A largely nonpolar protein surface fringed with polar groups poses a double problem: a binder must match the shape of the greasy patch while accommodating the charges and hydrogen-bonding groups around it. This ArsR family transcriptional regulator from a Thermoplasmatota archaeon presents such a site. All structures described here are models, and the binding outcomes are predicted from them rather than measured.

The target sequence is: MSRVKVIKDVTELVPILRAVSTNVKKEVYTDLAEGWQTEDDIEEKYGDEGKKTLKIFDKMDLVETRWQHTGRETQKAYHTYYSDVHIDASVPIKEISDVLFAAMMDEDEFEELEEQILESVKEGDTFANDISKKIGYSGITLEGLVKRSIKLKYKGHRIEEIKEGR

The starting design, a 68-residue minibinder, is: QLLTREELAEKFEEAIEEYGGDDDPEAKEALEKVRVQIEKSYEKDPESRLLGQAAFNFLIAILEKENQ

Predicted complex (target, then binder):
Amino acid sequence: MSRVKVIKDVTELVPILRAVSTNVKKEVYTDLAEGWQTEDDIEEKYGDEGKKTLKIFDKMDLVETRWQHTGRETQKAYHTYYSDVHIDASVPIKEISDVLFAAMMDEDEFEELEEQILESVKEGDTFANDISKKIGYSGITLEGLVKRSIKLKYKGHRIEEIKEGR
Amino acid sequence: QLLTREELAEKFEEAIEEYGGDDDPEAKEALEKVRVQIEKSYEKDPESRLLGQAAFNFLIAILEKENQ
């Protein structure tokens, strides 16, 4: 039975569009849609880039995970939440344009903005409304950029750094 | 199926006329912003066209639903 993502928040398009941003991401997503795959399965086929893709998809909530016992070892396994997307949103065309802009922003431009946002957060200025004003983008654009980022997340009305490791 | 660059340009002209003509300059500006981004994806490598086409398809689907 297909699992259908119903989009009611237009910023949810950002993860979906990022999933087709490179061949490796698209191929990994396709493999995960066909069945559960371990980190080793993906690394064997796609190398380190595949492993990075799994972390990205997990951060973007595009996949579900489980621990899978294989002999003496336990490995994290991945599967996609959804096989299809249904749009059930009514939004001003400006918000659509802002979401697509965030999703499609060139990687270098995105990384520069991501670093600016991260610097603001590290300085203690974390309120999303203030950050959007500082960078000169709408709140919807900022929301899209944060959904695209593996370094940033929302907590309520504030943006926080995601700290990898301990 | 992937649109050619020329087909994409035609589709955007039609969308701007239908949703963002002289009657709604803010919608026109929003559509022009998206067009620029999708055209950039078409100028890159072939797989970037898939991203641009997917973005275009979602845009049209949303606009069609809002105008039912």

The binder meets the target through its second and third helices. Each variant edits the baseline, meaning the best binder so far, and is compared with it.

## Variant 1: positions 31, 55 and 65

With isoleucine in place of Leu31, phenylalanine in place of Ala55 and isoleucine in place of Lys65, predicted affinity falls sharply. In the baseline, Leu31 meets target Ile93, Ala55 faces target Met104, and Lys65 forms a hydrogen bond to the target's Ile87 backbone and a salt bridge to its Asp88. The variant cannot be placed reliably, so crowding and lost polar bonds are only possible causes.

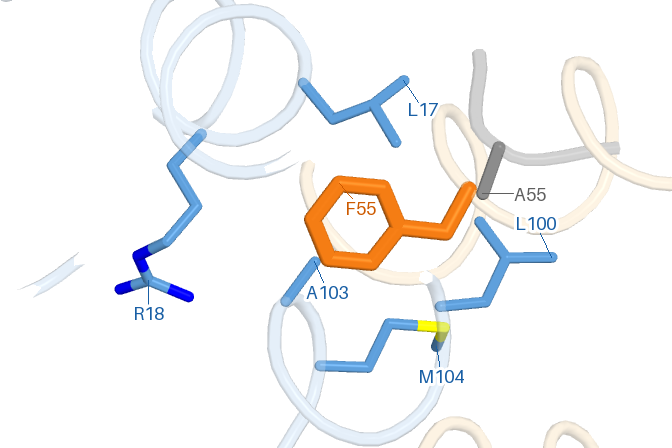
Phenylalanine in place of Ala55 near target Leu17, Leu100 and Met104, with the old side chain gray, the new one orange and target residues blue. Dashes in these pictures mark polar contacts in a single prediction; some don't hold up in repeat predictions, and the text doesn't count them.

## Variant 2: positions 31, 47 and 59

Histidine in place of Leu31, tryptophan in place of Glu47 and asparagine in place of Leu59 are predicted to diminish binding greatly. The leucines originally contact target Ile93 and Leu100, while Glu47 hydrogen-bonds to target Asn23. Polar replacements may suit those nonpolar partners poorly, but no dependable model of the complex emerges.

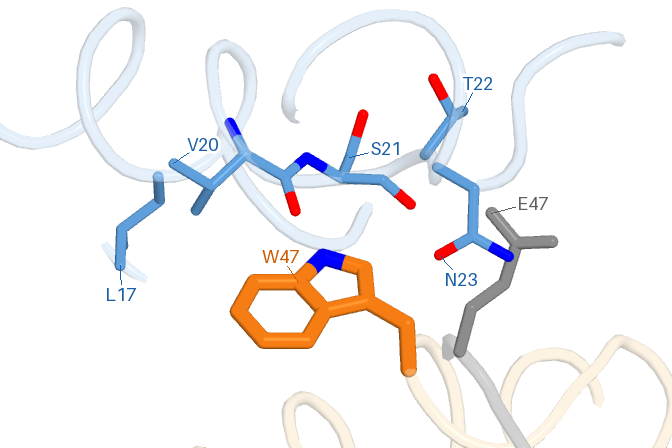
Tryptophan in place of Glu47, with target Ser21, Thr22 and Asn23.

## Variant 3: position 59

Alanine in place of Leu59 makes predicted binding far weaker. Leucine rests against target Leu100, which alanine scarcely reaches. Binder Lys33 also leaves target Phe101, and binder Glu47 loses its hydrogen bonds to target Asn23, suggesting that leucine's bulk helps seat both helices.

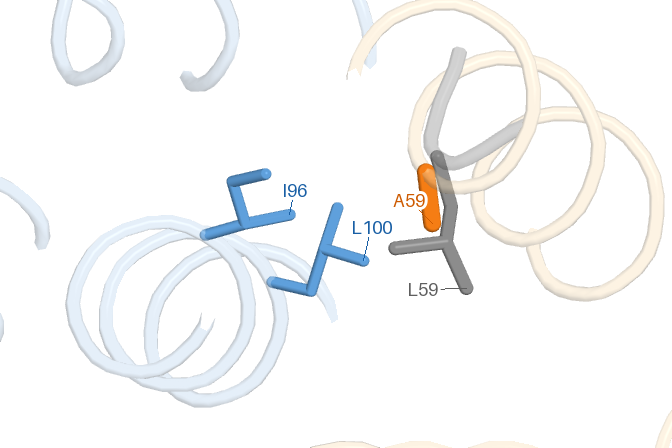
Alanine in place of Leu59, beside target Ile96 and Leu100.

## Variant 4: positions 38, 44 and 47

Threonine in place of Ile38, arginine in place of Lys44 and glutamine in place of Glu47 leave predicted affinity about level, so the baseline stands. Threonine only grazes target Met104 and glutamine gives up the hydrogen bonds to target Asn23, but arginine keeps the salt bridge to target Asp106. Added packing there, and between binder Leu59 and target Ile93, may offset the losses.

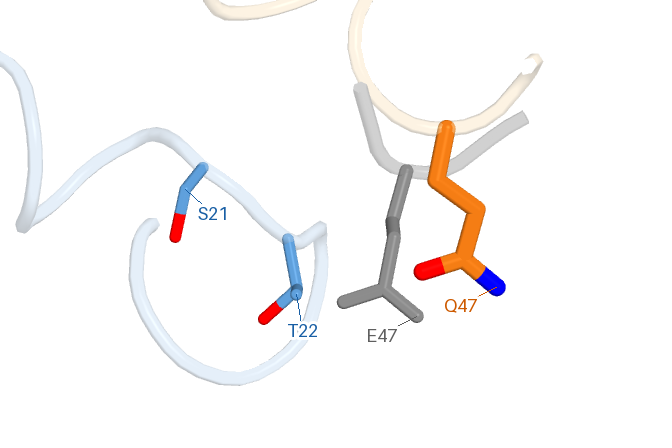
Glutamine in place of Glu47 near target Ser21 and Thr22, with the old binder overlaid on the new pose.

## Variant 5: position 63

Predicted affinity falls with phenylalanine in place of Leu63. Both side chains contact target Ile93, so the ring gains no new partner, while binder Leu50 parts from target Lys26. The larger group may shift the binder, though the local contacts do not explain the decline.

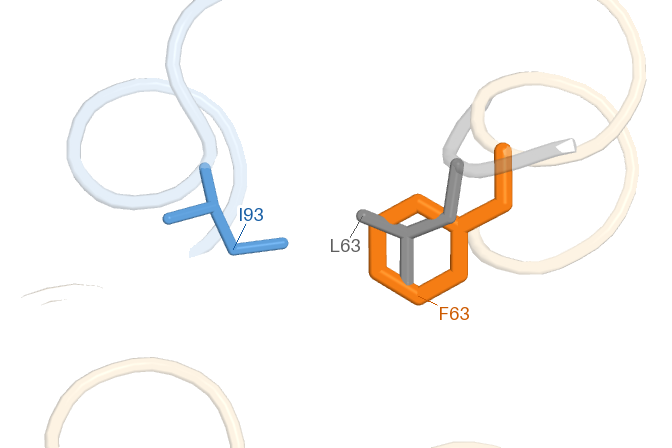
Phenylalanine in place of Leu63, beside target Ile93.

## Variant 6: position 63 again

Aspartate in place of Leu63 is predicted to diminish binding. The short, charged side chain hardly meets target Ile93. The second helix gains some contacts but loses others, including the salt bridge from binder Lys33 to target Asp98. Taken with the phenylalanine result, this suggests a preference for a medium-sized aliphatic residue.

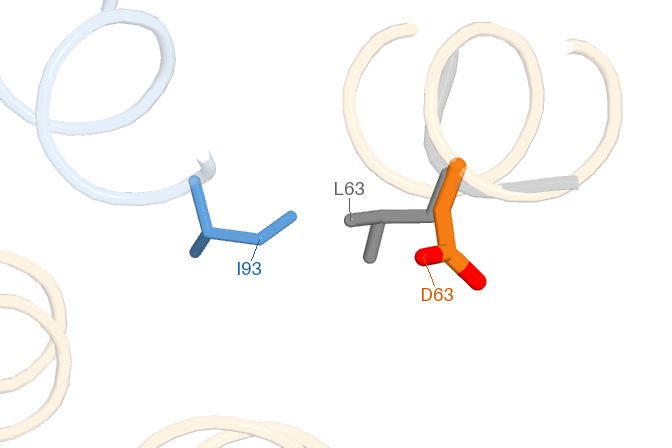
Aspartate in place of Leu63, beside target Ile93.

## Variant 7: position 55

With methionine in place of Ala55, predicted binding is much weaker. Alanine's methyl group already reaches target Met104, and the variant has no trustworthy placement on the target. The likely explanation is that a long side chain lacks room here, however nonpolar it is.

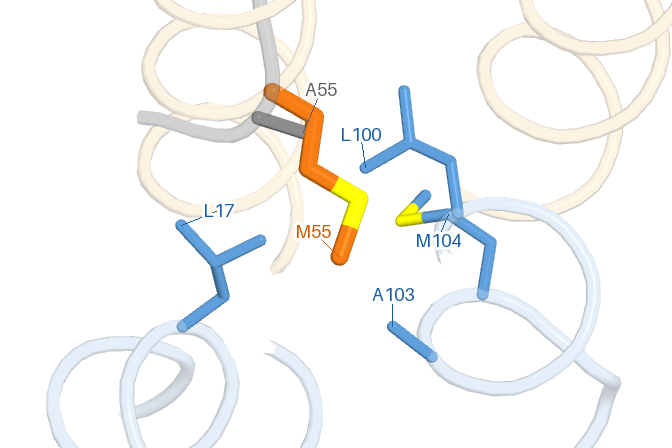
Methionine in place of Ala55, among target Leu17, Leu100, Ala103 and Met104.

## Variant 8: positions 55, 59 and 66

Leucine in place of Ala55, alanine in place of Leu59 and methionine in place of Glu66 make predicted affinity fall steeply. The original residues contact target Met104, Leu100 and Ser90 respectively, with Glu66 also hydrogen-bonding to the target's Val91 backbone. The new arrangement is too uncertain to interpret, although alanine at 59 is already costly alone.

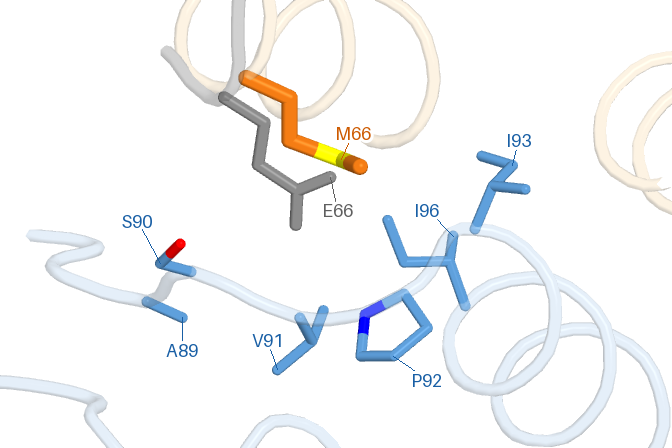
Methionine in place of Glu66, near target Ser90, Val91 and Ile93.

## Variant 9: position 30

Glutamate in place of Ala30 is predicted to boost binding, and this variant becomes the baseline. Alanine touches only target Ile93, whereas glutamate also reaches target Lys94 and Ser97, hydrogen-bonding to the serine. That reach apparently outweighs a nearby like charge on target Asp98 and several losses: binder Lys33 no longer engages target Asp98 or Phe101, and binder Leu50 loosens from target Lys26.

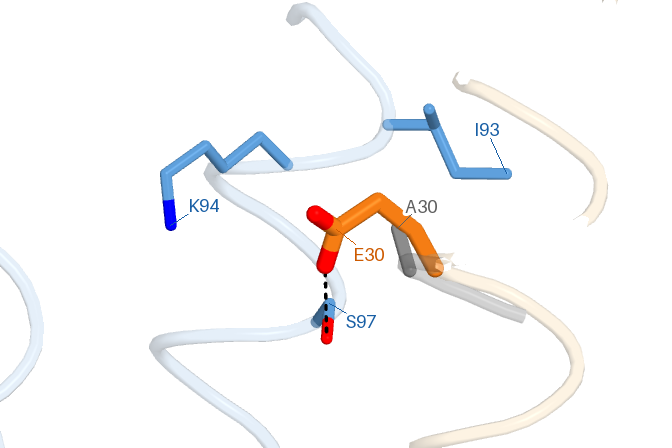
Glutamate in place of Ala30, with target Ile93, Lys94 and Ser97.

## Variant 10: position 38

Predicted affinity is essentially unchanged with valine in place of Ile38, and the edit is not kept. Valine is one carbon smaller but still contacts target Met104, which seems sufficient. A hydrogen bond from binder Glu66 to target Ser90 disappears without evident cost.

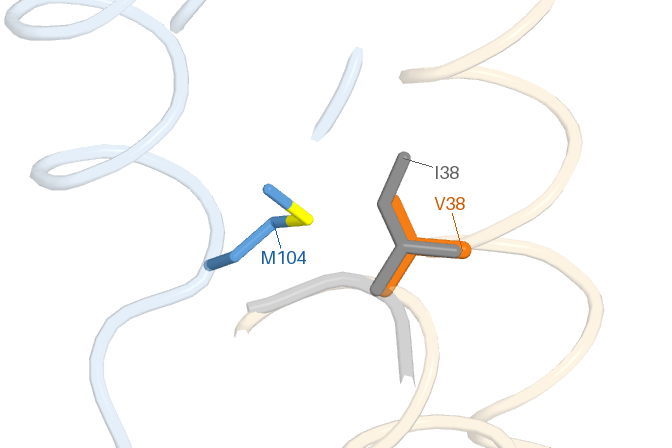
Valine in place of Ile38, beside target Met104.

## Variant 11: positions 25, 30 and 50

Glutamate in place of Pro25, alanine in place of Glu30 and glutamine in place of Leu50 give far weaker predicted binding. Position 25 has no stable target contact in either form, and position 50 only skims the surface. Alanine forfeits the hydrogen bond to target Ser97, while binder Glu47 loses one to target Asn23. Reversing the earlier gain probably contributes, but the edits' shares cannot be separated.

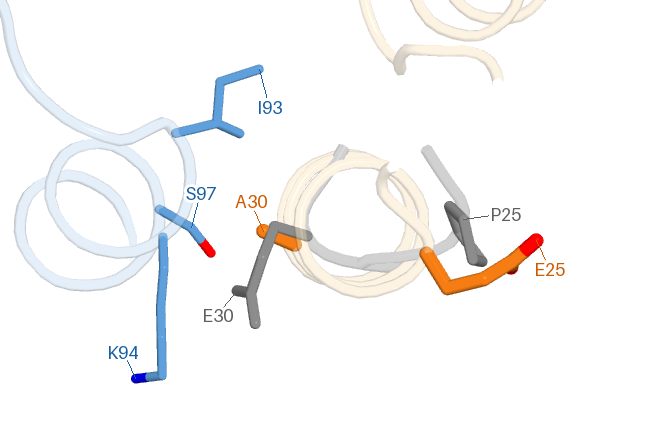
Alanine in place of Glu30 and glutamate in place of Pro25, with target Ile93, Lys94 and Ser97.

## Variant 12: positions 54, 58 and 59

With isoleucine in place of Ala54, tryptophan in place of Phe58 and isoleucine in place of Leu59, predicted affinity falls heavily. The isoleucines sit more firmly against target Val20, Ile96 and Leu100. Tryptophan retains target Leu13, Ile16 and Leu17 but loses the target's strand residues Val85 and Ile87, and binder Glu47 loosens from target Asn23. The added bulk may spoil the overall fit.

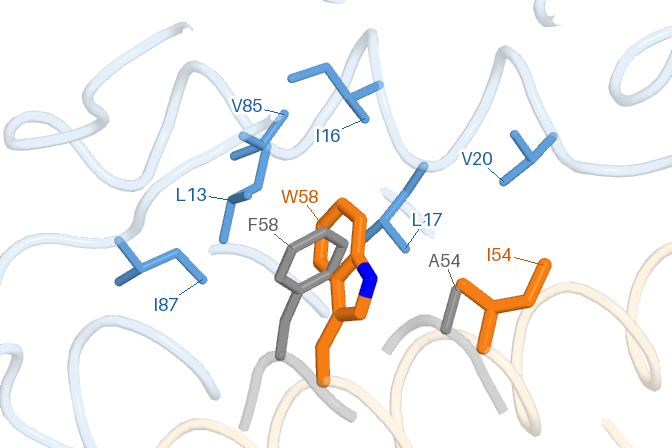
Tryptophan in place of Phe58 and isoleucine in place of Ala54, with target Leu13, Ile16, Leu17, Val20, Val85 and Ile87.

## Variant 13: positions 34, 37 and 62

With isoleucine in place of Val34, tyrosine in place of Gln37 and leucine in place of Ile62, predicted affinity rises, and all three enter the baseline. Isoleucine preserves contact with target Ser97 and Leu100. Where glutamine meets only target Phe101, tyrosine also covers Leu100 and Met104, and leucine adds target Val91 to Ile87 and Ile96. Broader nonpolar coverage plausibly outweighs the lost salt bridge from binder Lys65 to target Asp88, though no single edit can be credited.

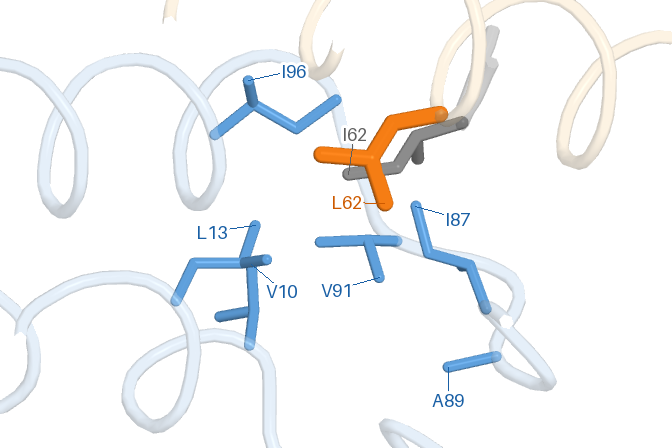
Leucine in place of Ile62, among target Ile87, Val91 and Ile96.

## Variant 14: positions 34, 58 and 59

Methionine in place of Ile34, tyrosine in place of Phe58 and phenylalanine in place of Leu59 are predicted to diminish binding severely. Methionine keeps the same partners, tyrosine loses target Val85, and phenylalanine presses against target Ile93, Ile96 and Leu100, which leucine only brushes. Binder Glu30, Tyr37 and Leu62 all lose some packing. The new ring may prop the interface open, or tyrosine's hydroxyl may be ill suited to its nonpolar surroundings.

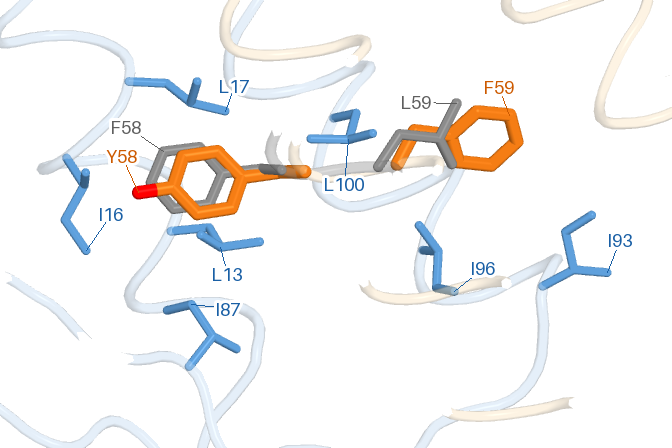
Tyrosine in place of Phe58 and phenylalanine in place of Leu59, with target Leu13, Leu17, Ile87, Ile96 and Leu100.

## Variant 15: position 65

Leucine in place of Lys65 makes little difference to predicted binding and is not adopted. Both lie against target Ile87. Since lysine has no salt bridge in this baseline, its hydrocarbon stem probably does much the same job as leucine.

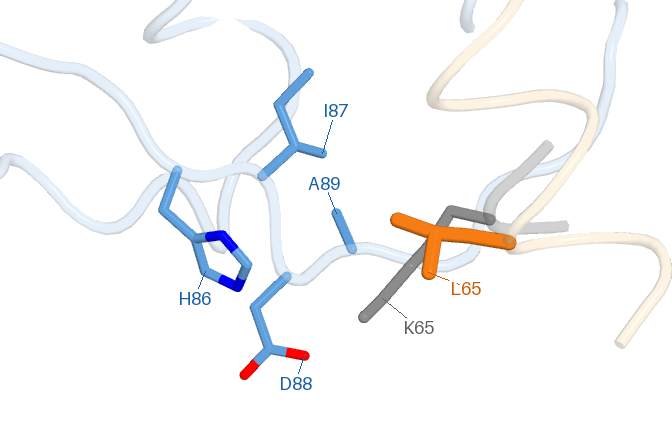
Leucine in place of Lys65, beside target Ile87 and Asp88.

## Variant 16: position 66

With isoleucine in place of Glu66, predicted affinity holds steady, and glutamate stays. Hydrogen bonds to target Ser90 and the Val91 backbone give way to nonpolar contact with target Val91 and Ile93. Elsewhere, binder Leu63 meets target Ile93, while binder Glu47 and Leu62 lose ties to target Asn23 and Val91. Gains and losses appear to cancel.

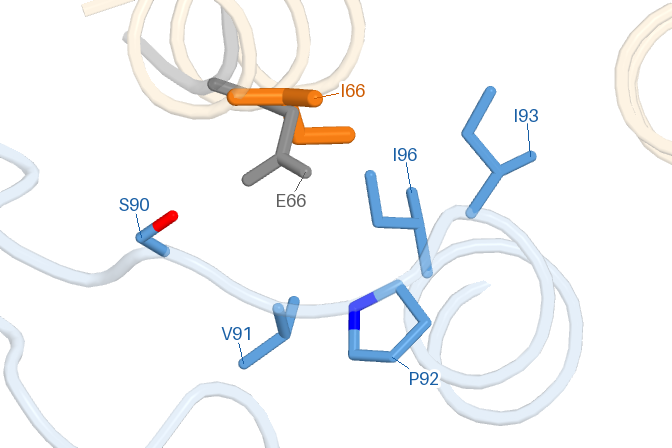
Isoleucine in place of Glu66, near target Ser90, Val91 and Ile93.

## What the target asks of a binder

The best design is variant 13, which carries Glu30, Ile34, Tyr37 and Leu62 and has far stronger predicted binding than the start, in a confidently modelled complex.

Its sequence is: QLLTREELAEKFEEAIEEYGGDDDPEAKEELEKIRVYIEKSYEKDPESRLLGQAAFNFLIALLEKENQ

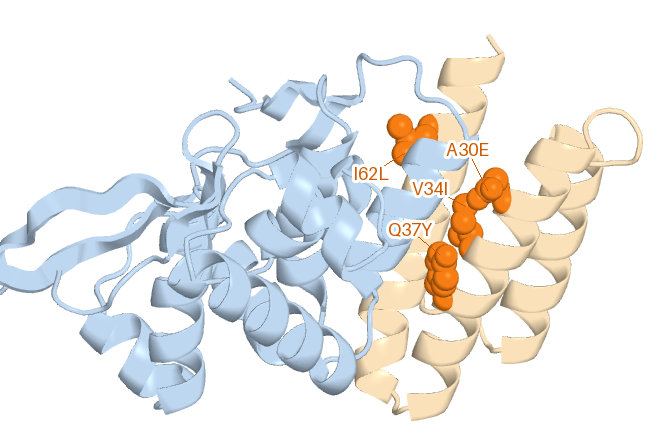
The whole final complex, with the target pale blue, the binder pale orange and side chains that differ from the start as orange spheres.

The predictions favor a closely fitted nonpolar core. On the binder's third helix, Leu51 and a small Ala55 face target Met104, Phe58 spans from target Leu13 and Leu17 to Val85 and Ile87, and aliphatic Leu62 reaches target Val91 and Ile96. On its second helix, aliphatic residues at 31, 34 and 38 and aromatic Tyr37 cover the target helix from Ile93 to Met104.

At the rim, the models favor glutamate at binder position 30, hydrogen-bonded to target Ser97. Binder Lys44, Glu47 and Glu66 supply further polar links, but these positions, like 38 and 65, tolerate some substitution.

The predictions argue against enlarging binder Ala55, shortening Leu59, or making Leu63 aromatic or acidic. Larger rings at 58 also fare poorly, though they appear only alongside other edits. At this site, added hydrophobic bulk seems useful only where it leaves the surrounding fit intact.